# Antibody swaps at a helix-and-strand surface of shikimate kinase

The binder covers a patch of shikimate kinase from Kiloniella made up of a strand, neighboring loops and parts of several helices. It is an antibody Fv, with heavy (HC) and light (LC) variable domains.

Target: MKRKHLYLIGPGGVGKSTVAPFVARRLNRALIDLDTEFCRDIGNIGHYIREHGYEKYVRENSRLFNKLLSTQTEPVLFVLSSGFLTTDIATETMAFNRKQVKETGTSILLLPSLVAAKATKIICTRQMQRGFGLNPTTETAKYLSRINAYQSLADHQIVSDKNPEEIAQRVCDLLSSIRAT

Starting antibody: VH: EVQLQESGPSLVKPSQTLSLTCSVTGDHVYLYDWSWIRKFPGNKLEYMGYIVSDGDAYYHPSLKSRISITRDTSKNQYYLQLNSVTTEDTATYYCASLDNGVWGAGTTVTVSS VL: DIVLTQSPATLSVTPGDSVSLSCRASQSVGIALHWYQQKSHESPRLLIKYASTLESGIPSRFSGSGSGTDFTLSINSVETEDFGMYFCQQMFEDPLTFGGGTKLEIK

Here is the predicted structure of the unmutated complex.
């Protein structure tokens, strides 16, 4: 079986980590959140980046992902880090990450809206509520610069600003539609 | 591949309600966002509004008082209702996927006495 | 409302010519701008999304560029099947809007 896993992808603030537990329960699948695993096995991501630099973080995160992937005997739901597939650093690592995700599972991009201004407003509001001293203009520019890459990389997308359980049902409905065909 | 087909009347009298149906095949209507677009004589295009996959609808402000976009997921269809039409509503009406940029063939509606 | 102004209104060319079509937005739309082609008696076809990403199945002679308020659709070596209407469309904010179109016609 070449593509057994499920991947939730997207920029920060789209709700990947909030939606994932509901999807995992509905599918009766294990859930692996890559950021959570990094913090558990290696250490605080922010401290790591300050101490070792962003490029080393990208390489270590990729190594962790591949270790987690290689130990799975059953289909798993992965939540990937926001930059895991889209950062401009460590080009060879990014190419490898994209290849591994493409070959081992189906990726689903979560977006709050197809209308760019609505999407960035929701994302910026969520990121600011978590205490990240963010500049709305900068976050809008980051979203717009990345959305094209995310949409070209993802196998499917789910567009919704509803609560996490409703979005999870939409993910499960999409998966049922794919199997029916 | 998603396919869309418009259906409805080709002639509507002024002050009546224009009702159109978009039949969707190849995938489920609840998976995507869907729009109604019209093309006036003279080749001007207008986004009339769209219904998102969650069921909420968004309308062009100039039409908001007389437009409704709804869907029926069991029939795999979505609908346009435009109240109180005038001759200025004469156009070719298209349904389209907002997600994929795929359009139906269009249906021409004339508003005339 | 974001107004999209396309120029020229009509462009007459000979097959083999290379052309550029302009779309100007009344305010920044970032890269949330798409290009459609509509041939006579056909429905519109998506060519370019997000200013520069070529849609699957569209010939590589089509390309898009720009960001913010100024956008260009380029056709390198126009072919006879390329004649028709071209529309830009913004997906940045509601209400979604189209440009007035450019007619590409044979000289």
């Amino acid at each position: 079986m070449k593509r057994k896993h499920l991947y939730l992808i997207g920029p920060g603030g789209v709700g990947k980590s909030t939606v994932a537990p509901f999807v995992a329960r509905r599918l009766n699948r294990a859930l692996i959140d890559l950021d959570t695993e990094f913090c558990r096995d290696i250490g605080n991501i922010g401290h790591y980046i300050r101490e070792h630099g962003y490029e080393k973080y990208v390489r270590e995160n990729s190594r962790l992902f591949n270790k987690l992937l290689s130990t799975q005997t059953e289909p798993v739901l992965f939540v990937l880090s926001s930059g895991f597939l889209t950062t401009d650093i460590a080009t060879e690592t990014m190419a490898f990450n994209r290849k591994q995700v493409k070959e081992t599972g189906t990726s689903i991009l979560l977006l709050p809206s197809l209308v760019a201004a609505k999407a960035t407003k929701i994302i910026c509001t969520r990121q600011m509520q978590r205490g990240f001293g963010l500049n709305p203009t900068t976050e809008t520019a980051k979203y717009l610069s990345r959305i094209n890459a995310y949409q070209s990389l993802a196998d499917h997308q789910i567009v919704s600003d509803k609560n996490p359980e409703e979005i999870a049902q939409r993910v499960c409905d999409l998966l049922s539609s794919i199997r029916a065909t | 591949e998603v396919q869309l087909q418009e259906s409805g009347p080709s002639l509507v009298k002024p002050s009546q309600t224009l009702s159109l149906t978009c039949s969707v095949t190849g995938d489920h209507v609840y998976l995507y966002d869907w729009s109604w677009i019209r093309k006036f004589p003279g080749n001007k295009l207008e986004y009339m509004g769209y219904i998102v996959s969650d069921g909420d609808a968004y309308y062009h402000p100039s039409l908001k008082s007389r437009i409704s976009i709804t869907r029926d997921t069991s029939k795999n269809q979505y609908y346009l209702q435009l109240n109180s039409v005038t001759t200025e509503d004469t156009a070719t009406y298209y349904c389209a996927s907002l997600d994929n940029g795929v359009w139906g063939a269009g249906t021409t509606v004339t508003v005339s006495s | 409302d974001i107004v999209l102004t396309q120029s020229p209104a009509t462009l007459s060319v000979t097959p083999g010519d290379s052309v550029s079509l302009s779309c100007r937005a009344s305010q920044s739309v970032g890269i949330a701008l798409h290009w459609y082609q509509q041939k006579s008696h056909e429905s519109p076809r998506l060519l370019i999304k997000y200013a520069s990403t070529l849609e699957s199945g569209i010939p590589s002679r089509f390309s898009g560029s720009g960001s913010g308020t100024d956008f260009t659709l380029s056709i390198n070596s126009v072919e006879t099947e390329d004649f028709g209407m071209y529309f830009c469309q913004q997906m940045f904010e509601d209400p979604l809007t189209f440009g007035g179109g450019t007619k590409l016609e044979i000289k």

All structures and binding effects described here come from computed models of the complex, not from measurement. Residues are numbered sequentially along each chain, without an antibody numbering scheme, and those not marked HC or LC belong to the target. Each mutant is compared with its parent, the best design up to that point.

## LC I31→T/F92→Y

What happens when LC I31 in CDR-L1 becomes threonine and LC F92 in CDR-L3 becomes tyrosine?

Result: Predicted affinity rises, and this mutant becomes the parent. LC I31 packs against target L144, which the smaller threonine only grazes. LC Y92 keeps the phenylalanine's packing and backbone hydrogen bonds with A116 and A117. Farther away, HC Y30 gains contacts with R170 and D173 and HC D33 bonds to Q157, while HC S53 and HC D54 lose their polar links to R170. The local contacts do not explain the gain, and neither swap can be credited alone.

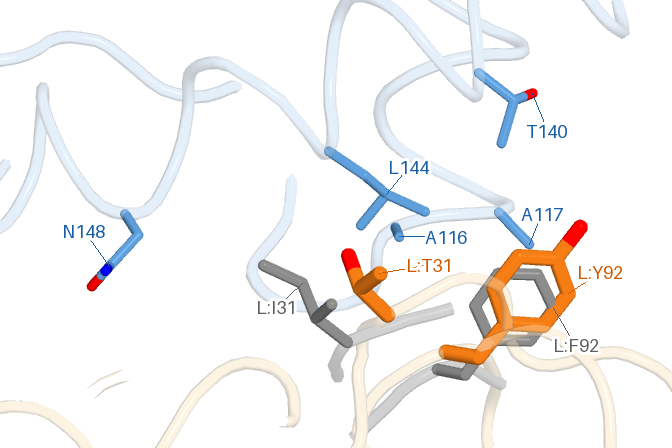
LC I31→T/F92→Y near target A116, A117, T140, L144 and N148, with old side chains gray, new ones orange and target residues blue. These views use one predicted model apiece and draw its polar contacts as dashes; the discussion ignores those that don't recur across predictions.

## LC L96→R

How does arginine fare in place of LC L96 in CDR-L3?

Result: The mutant ranks far lower. The leucine lightly touches target V115, but with arginine the model finds no reliable arrangement of the complex. A long, charged side chain may fit poorly beside this nonpolar loop residue, though no new contacts can be trusted to show it.

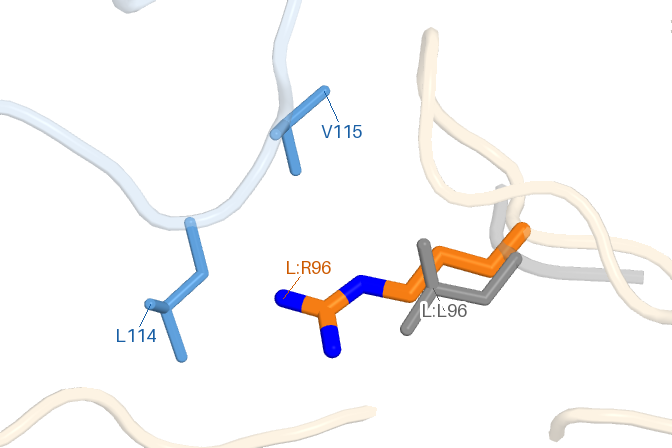
LC L96→R beside target L114 and V115.

## HC G55→A/LC T31→H

What comes of pairing alanine at HC 55 in CDR-H2 with histidine at LC 31?

Result: Predicted affinity falls sharply. HC G55 and LC T31 brush target R170 and L144, respectively, and neither replacement holds a consistent contact. HC Y50 and HC V52 lose L114, and HC D33 loses Q157, despite new heavy-chain contacts with K118 and L114. Glycine may allow a loop shape that alanine resists, but the two swaps cannot be separated.

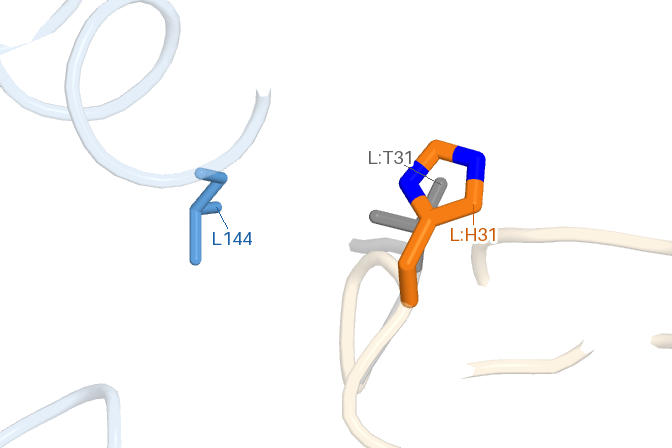
The LC T31→H swap near target L144.

## HC Y50→E

What does glutamate do at HC 50 in CDR-H2?

Result: By the model, this mutant is much less likely to bind. The tyrosine rests on target L114, whereas glutamate finds no stable partner. HC D33 also loses L114 and Q157, and HC Y30 loses its bond to D173. Trading an aromatic ring for a charge probably suits this hydrophobic spot poorly.

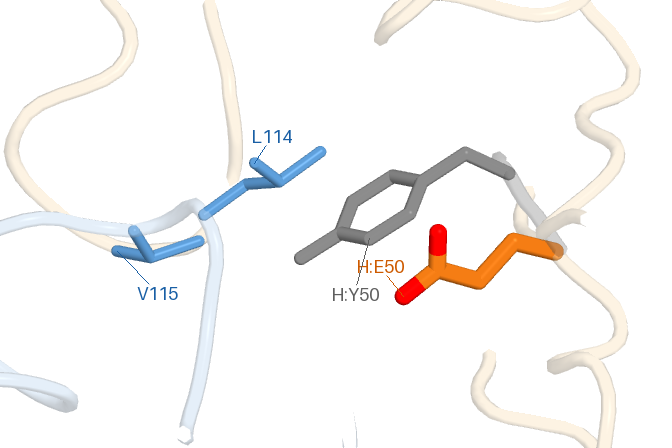
HC Y50→E near target L114 and V115.

## HC D33→N

What follows when HC D33 in CDR-H1 becomes its neutral counterpart, asparagine?

Result: The swap is predicted to boost binding, and it joins the parent. Aspartate packs against target L114 and hydrogen-bonds to Q157. Asparagine gives up that bond but packs against both L114 and V159. HC Y58 gains a bond to K118, while HC Y50 and HC V52 stop packing on L114. A neutral amide is probably easier to bury between two hydrophobic residues than a carboxylate.

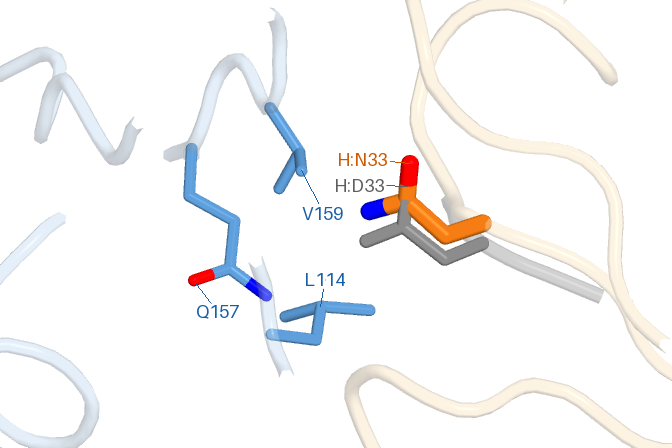
HC D33→N among target L114, Q157 and V159.

## LC Y50→V/Y92→M

How does the antibody respond to valine at LC 50 in CDR-L2 and methionine at LC 92?

Result: It ranks lower than the parent. LC Y50 lies across target L144, I147 and N148 and hydrogen-bonds to Q151; valine reaches only N148. LC M92 keeps its hold on A117 but loses the backbone bond to A116. A new salt bridge between LC D94 and K118 evidently does not compensate. Either swap could contribute.

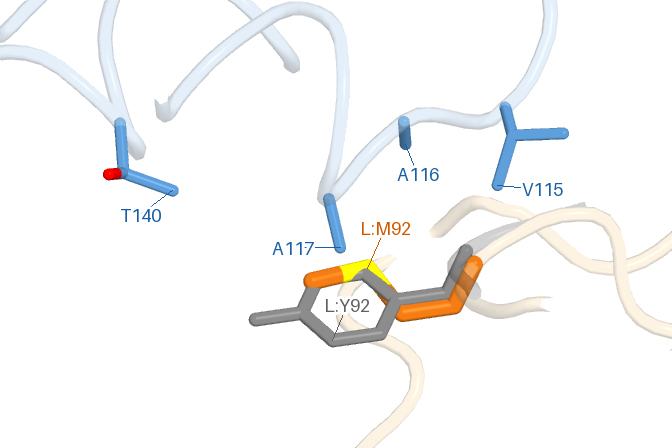
The LC Y92→M swap near target V115, A116, A117 and T140.

## HC S53→W

What is the effect of tryptophan at HC 53 in CDR-H2?

Result: Predicted affinity drops steeply. The serine sits against target I158 and V159 and hydrogen-bonds to the V159 backbone, including through its own main chain. Tryptophan packs against both residues and R170, but those bonds disappear, as do HC Y30's contacts with R170 and D173. The bulky ring probably keeps the loop from pairing closely with the strand.

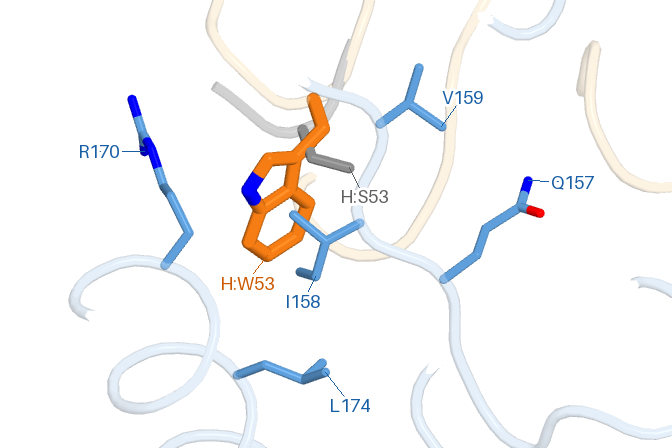
HC S53→W beside target Q157, I158, V159, R170 and L174.

## HC D99→T/LC Y50→Q

What changes with threonine at HC 99 in CDR-H3 and glutamine at LC 50?

Result: The pair is predicted to diminish binding. HC D99 hydrogen-bonds to target Q157, which threonine hardly reaches. LC Q50, like the earlier valine, retains only N148 of the tyrosine's four partners. Both mutants suggest that the broad ring suits this helix face, although each carries a second swap.

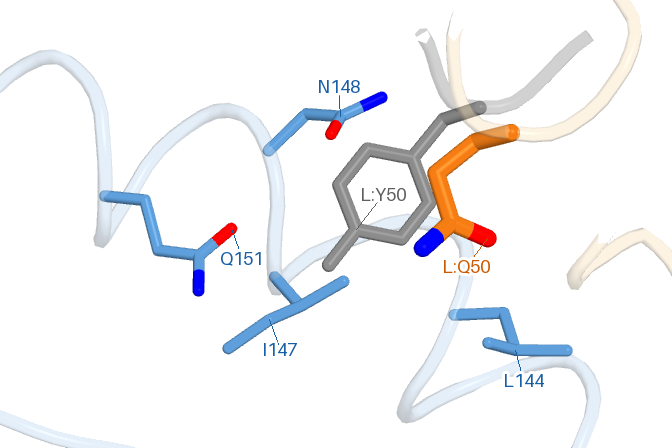
The LC Y50→Q swap against target L144, I147, N148 and Q151.

## LC T31→D/T53→S

Where do aspartate at LC 31 and serine at LC 53 in CDR-L2 leave the design?

Result: The model makes it less likely to bind. LC D31 grazes target L144 as threonine does, but brings a charge near that leucine. LC S53 keeps the threonine's hydrogen bond to N148 and loses its packing there. This mutant alone cannot show which change matters.

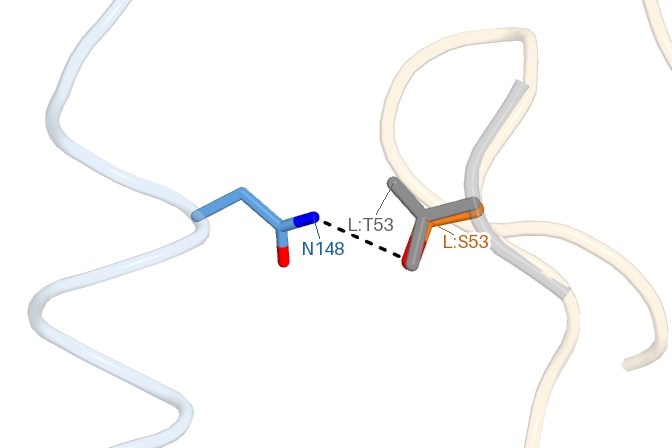
The LC T53→S swap beside target N148.

## LC T31→V

How does valine compare with threonine at LC 31?

Result: The ranking is about the same, so the parent stays. Replacing the hydroxyl with a methyl turns a glancing contact with target L144 into packing, and LC Y92 regains packing against A116. These additions bring no clear predicted benefit.

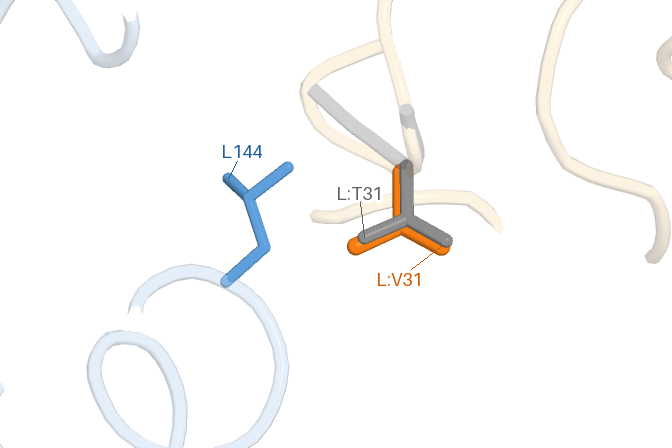
LC T31→V next to target L144.

## HC H28→I

What does isoleucine do in place of HC H28 in CDR-H1?

Result: Predicted affinity holds roughly level, and the swap is not kept. Histidine leans on target S177, while isoleucine makes no lasting contact. HC Y30 moves from R170 and D173 to H156, I178 and T181, and HC L31 leaves L174. This part of the interface appears to accept more than one arrangement.

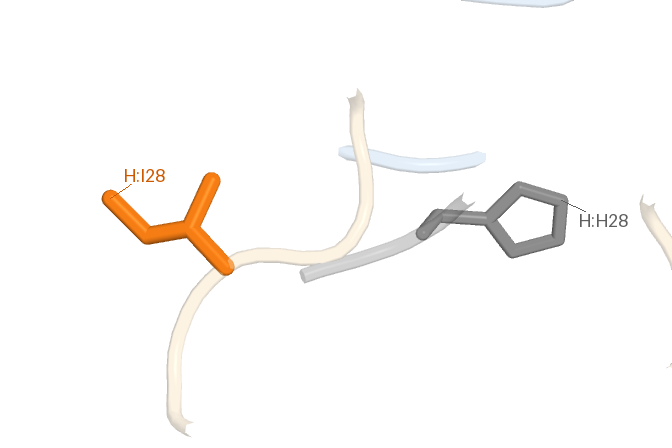
HC H28→I, with the old binder laid onto the new pose and no target residue close enough to draw.

## HC Y50→H/LC D94→G

What happens with histidine at HC 50 and glycine at LC 94 in CDR-L3?

Result: This mutant ranks far below the parent. Both original residues only skim target V115; histidine instead skims L114, and glycine stays near V115. HC Y58 loses its bond to K118, and HC D99 replaces HC L98 against L114. These modest shifts do not readily explain so large a drop, and neither swap is isolated.

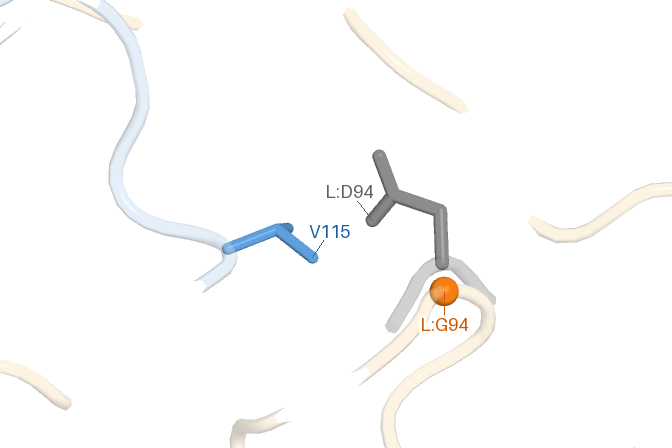
The LC D94→G swap near target V115.

## HC D54→Q/LC G30→I

How do glutamine at HC 54 in CDR-H2 and isoleucine at LC 30 in CDR-L1 fare together?

Result: Predicted affinity falls. Glutamine keeps the aspartate's packing against target S160, K162 and R170 and removes a negative charge near D161, but loses the hydrogen bond to S160. LC I30 packs against T140, A141 and L144, where glycine merely brushes L144. Meanwhile, HC N33 loses V159 and HC Y30 loses R170 and D173. The heavy-chain losses may outweigh the added light-chain packing.

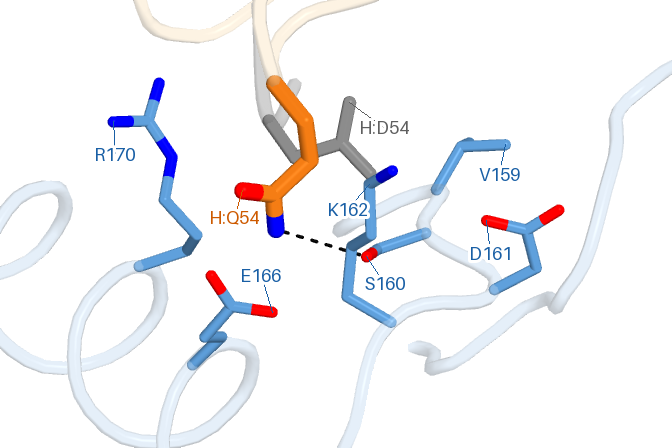
The HC D54→Q swap among target V159, S160, D161, K162, E166 and R170.

## LC T53→S

What does serine at LC 53 do by itself?

Result: The model sees little difference, and the parent is retained. The hydrogen bond to target N148 survives, while the packing lost with threonine's methyl seems dispensable. This points to LC T31→D as the likelier cause of the earlier pair's decline, perhaps because charge is unwelcome beside L144.

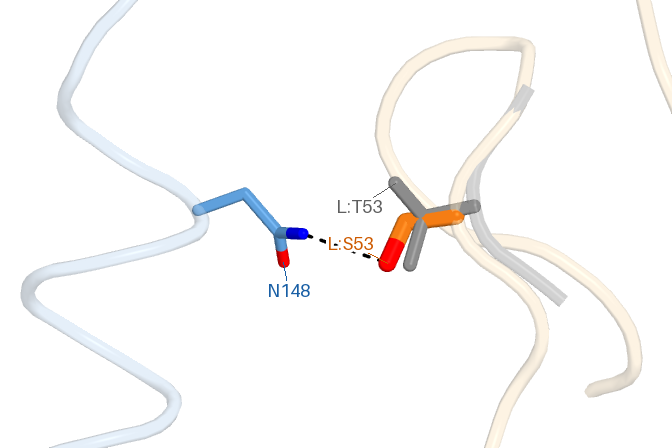
LC T53→S beside target N148.

## The resulting antibody

The best design carries HC D33→N and LC I31→T/F92→Y. It ranks far higher than the starting antibody, and its interface is predicted with confidence.

Best design: VH: EVQLQESGPSLVKPSQTLSLTCSVTGDHVYLYNWSWIRKFPGNKLEYMGYIVSDGDAYYHPSLKSRISITRDTSKNQYYLQLNSVTTEDTATYYCASLDNGVWGAGTTVTVSS VL: DIVLTQSPATLSVTPGDSVSLSCRASQSVGTALHWYQQKSHESPRLLIKYASTLESGIPSRFSGSGSGTDFTLSINSVETEDFGMYFCQQMYEDPLTFGGGTKLEIK

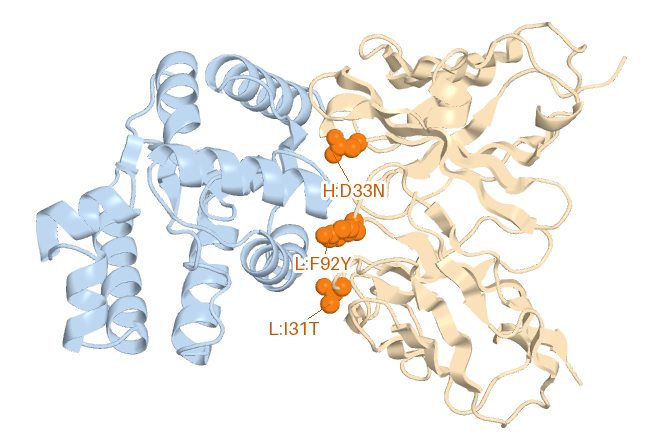
The whole final complex, with the target pale blue, the binder pale orange and side chains that differ from the start shown as orange spheres.

## What this target wants

The predictions favor neutral side chains around target L114, V115 and V159: asparagine at HC 33, tyrosine at HC 50 and leucine at LC 96. Along the strand they favor a small serine at HC 53 that bonds to the V159 backbone. The best design also keeps aspartates at HC 54, HC 56 and HC 99, meeting S160, K162 and Q157, respectively.

On the light chain, LC Y50 spans the helix from L144 to Q151, and LC M91 and LC Y92 make backbone bonds at A116 and A117. Threonine or valine suits LC 31, threonine or serine suits LC 53, and HC 28 tolerates isoleucine.

The models argue against charge at HC 50, LC 96 and probably LC 31, against bulk at HC 53 and, less directly, against losing the ring at LC 50. Extra packing alone does not reliably raise predicted affinity, especially when hydrogen bonds to the strand are lost.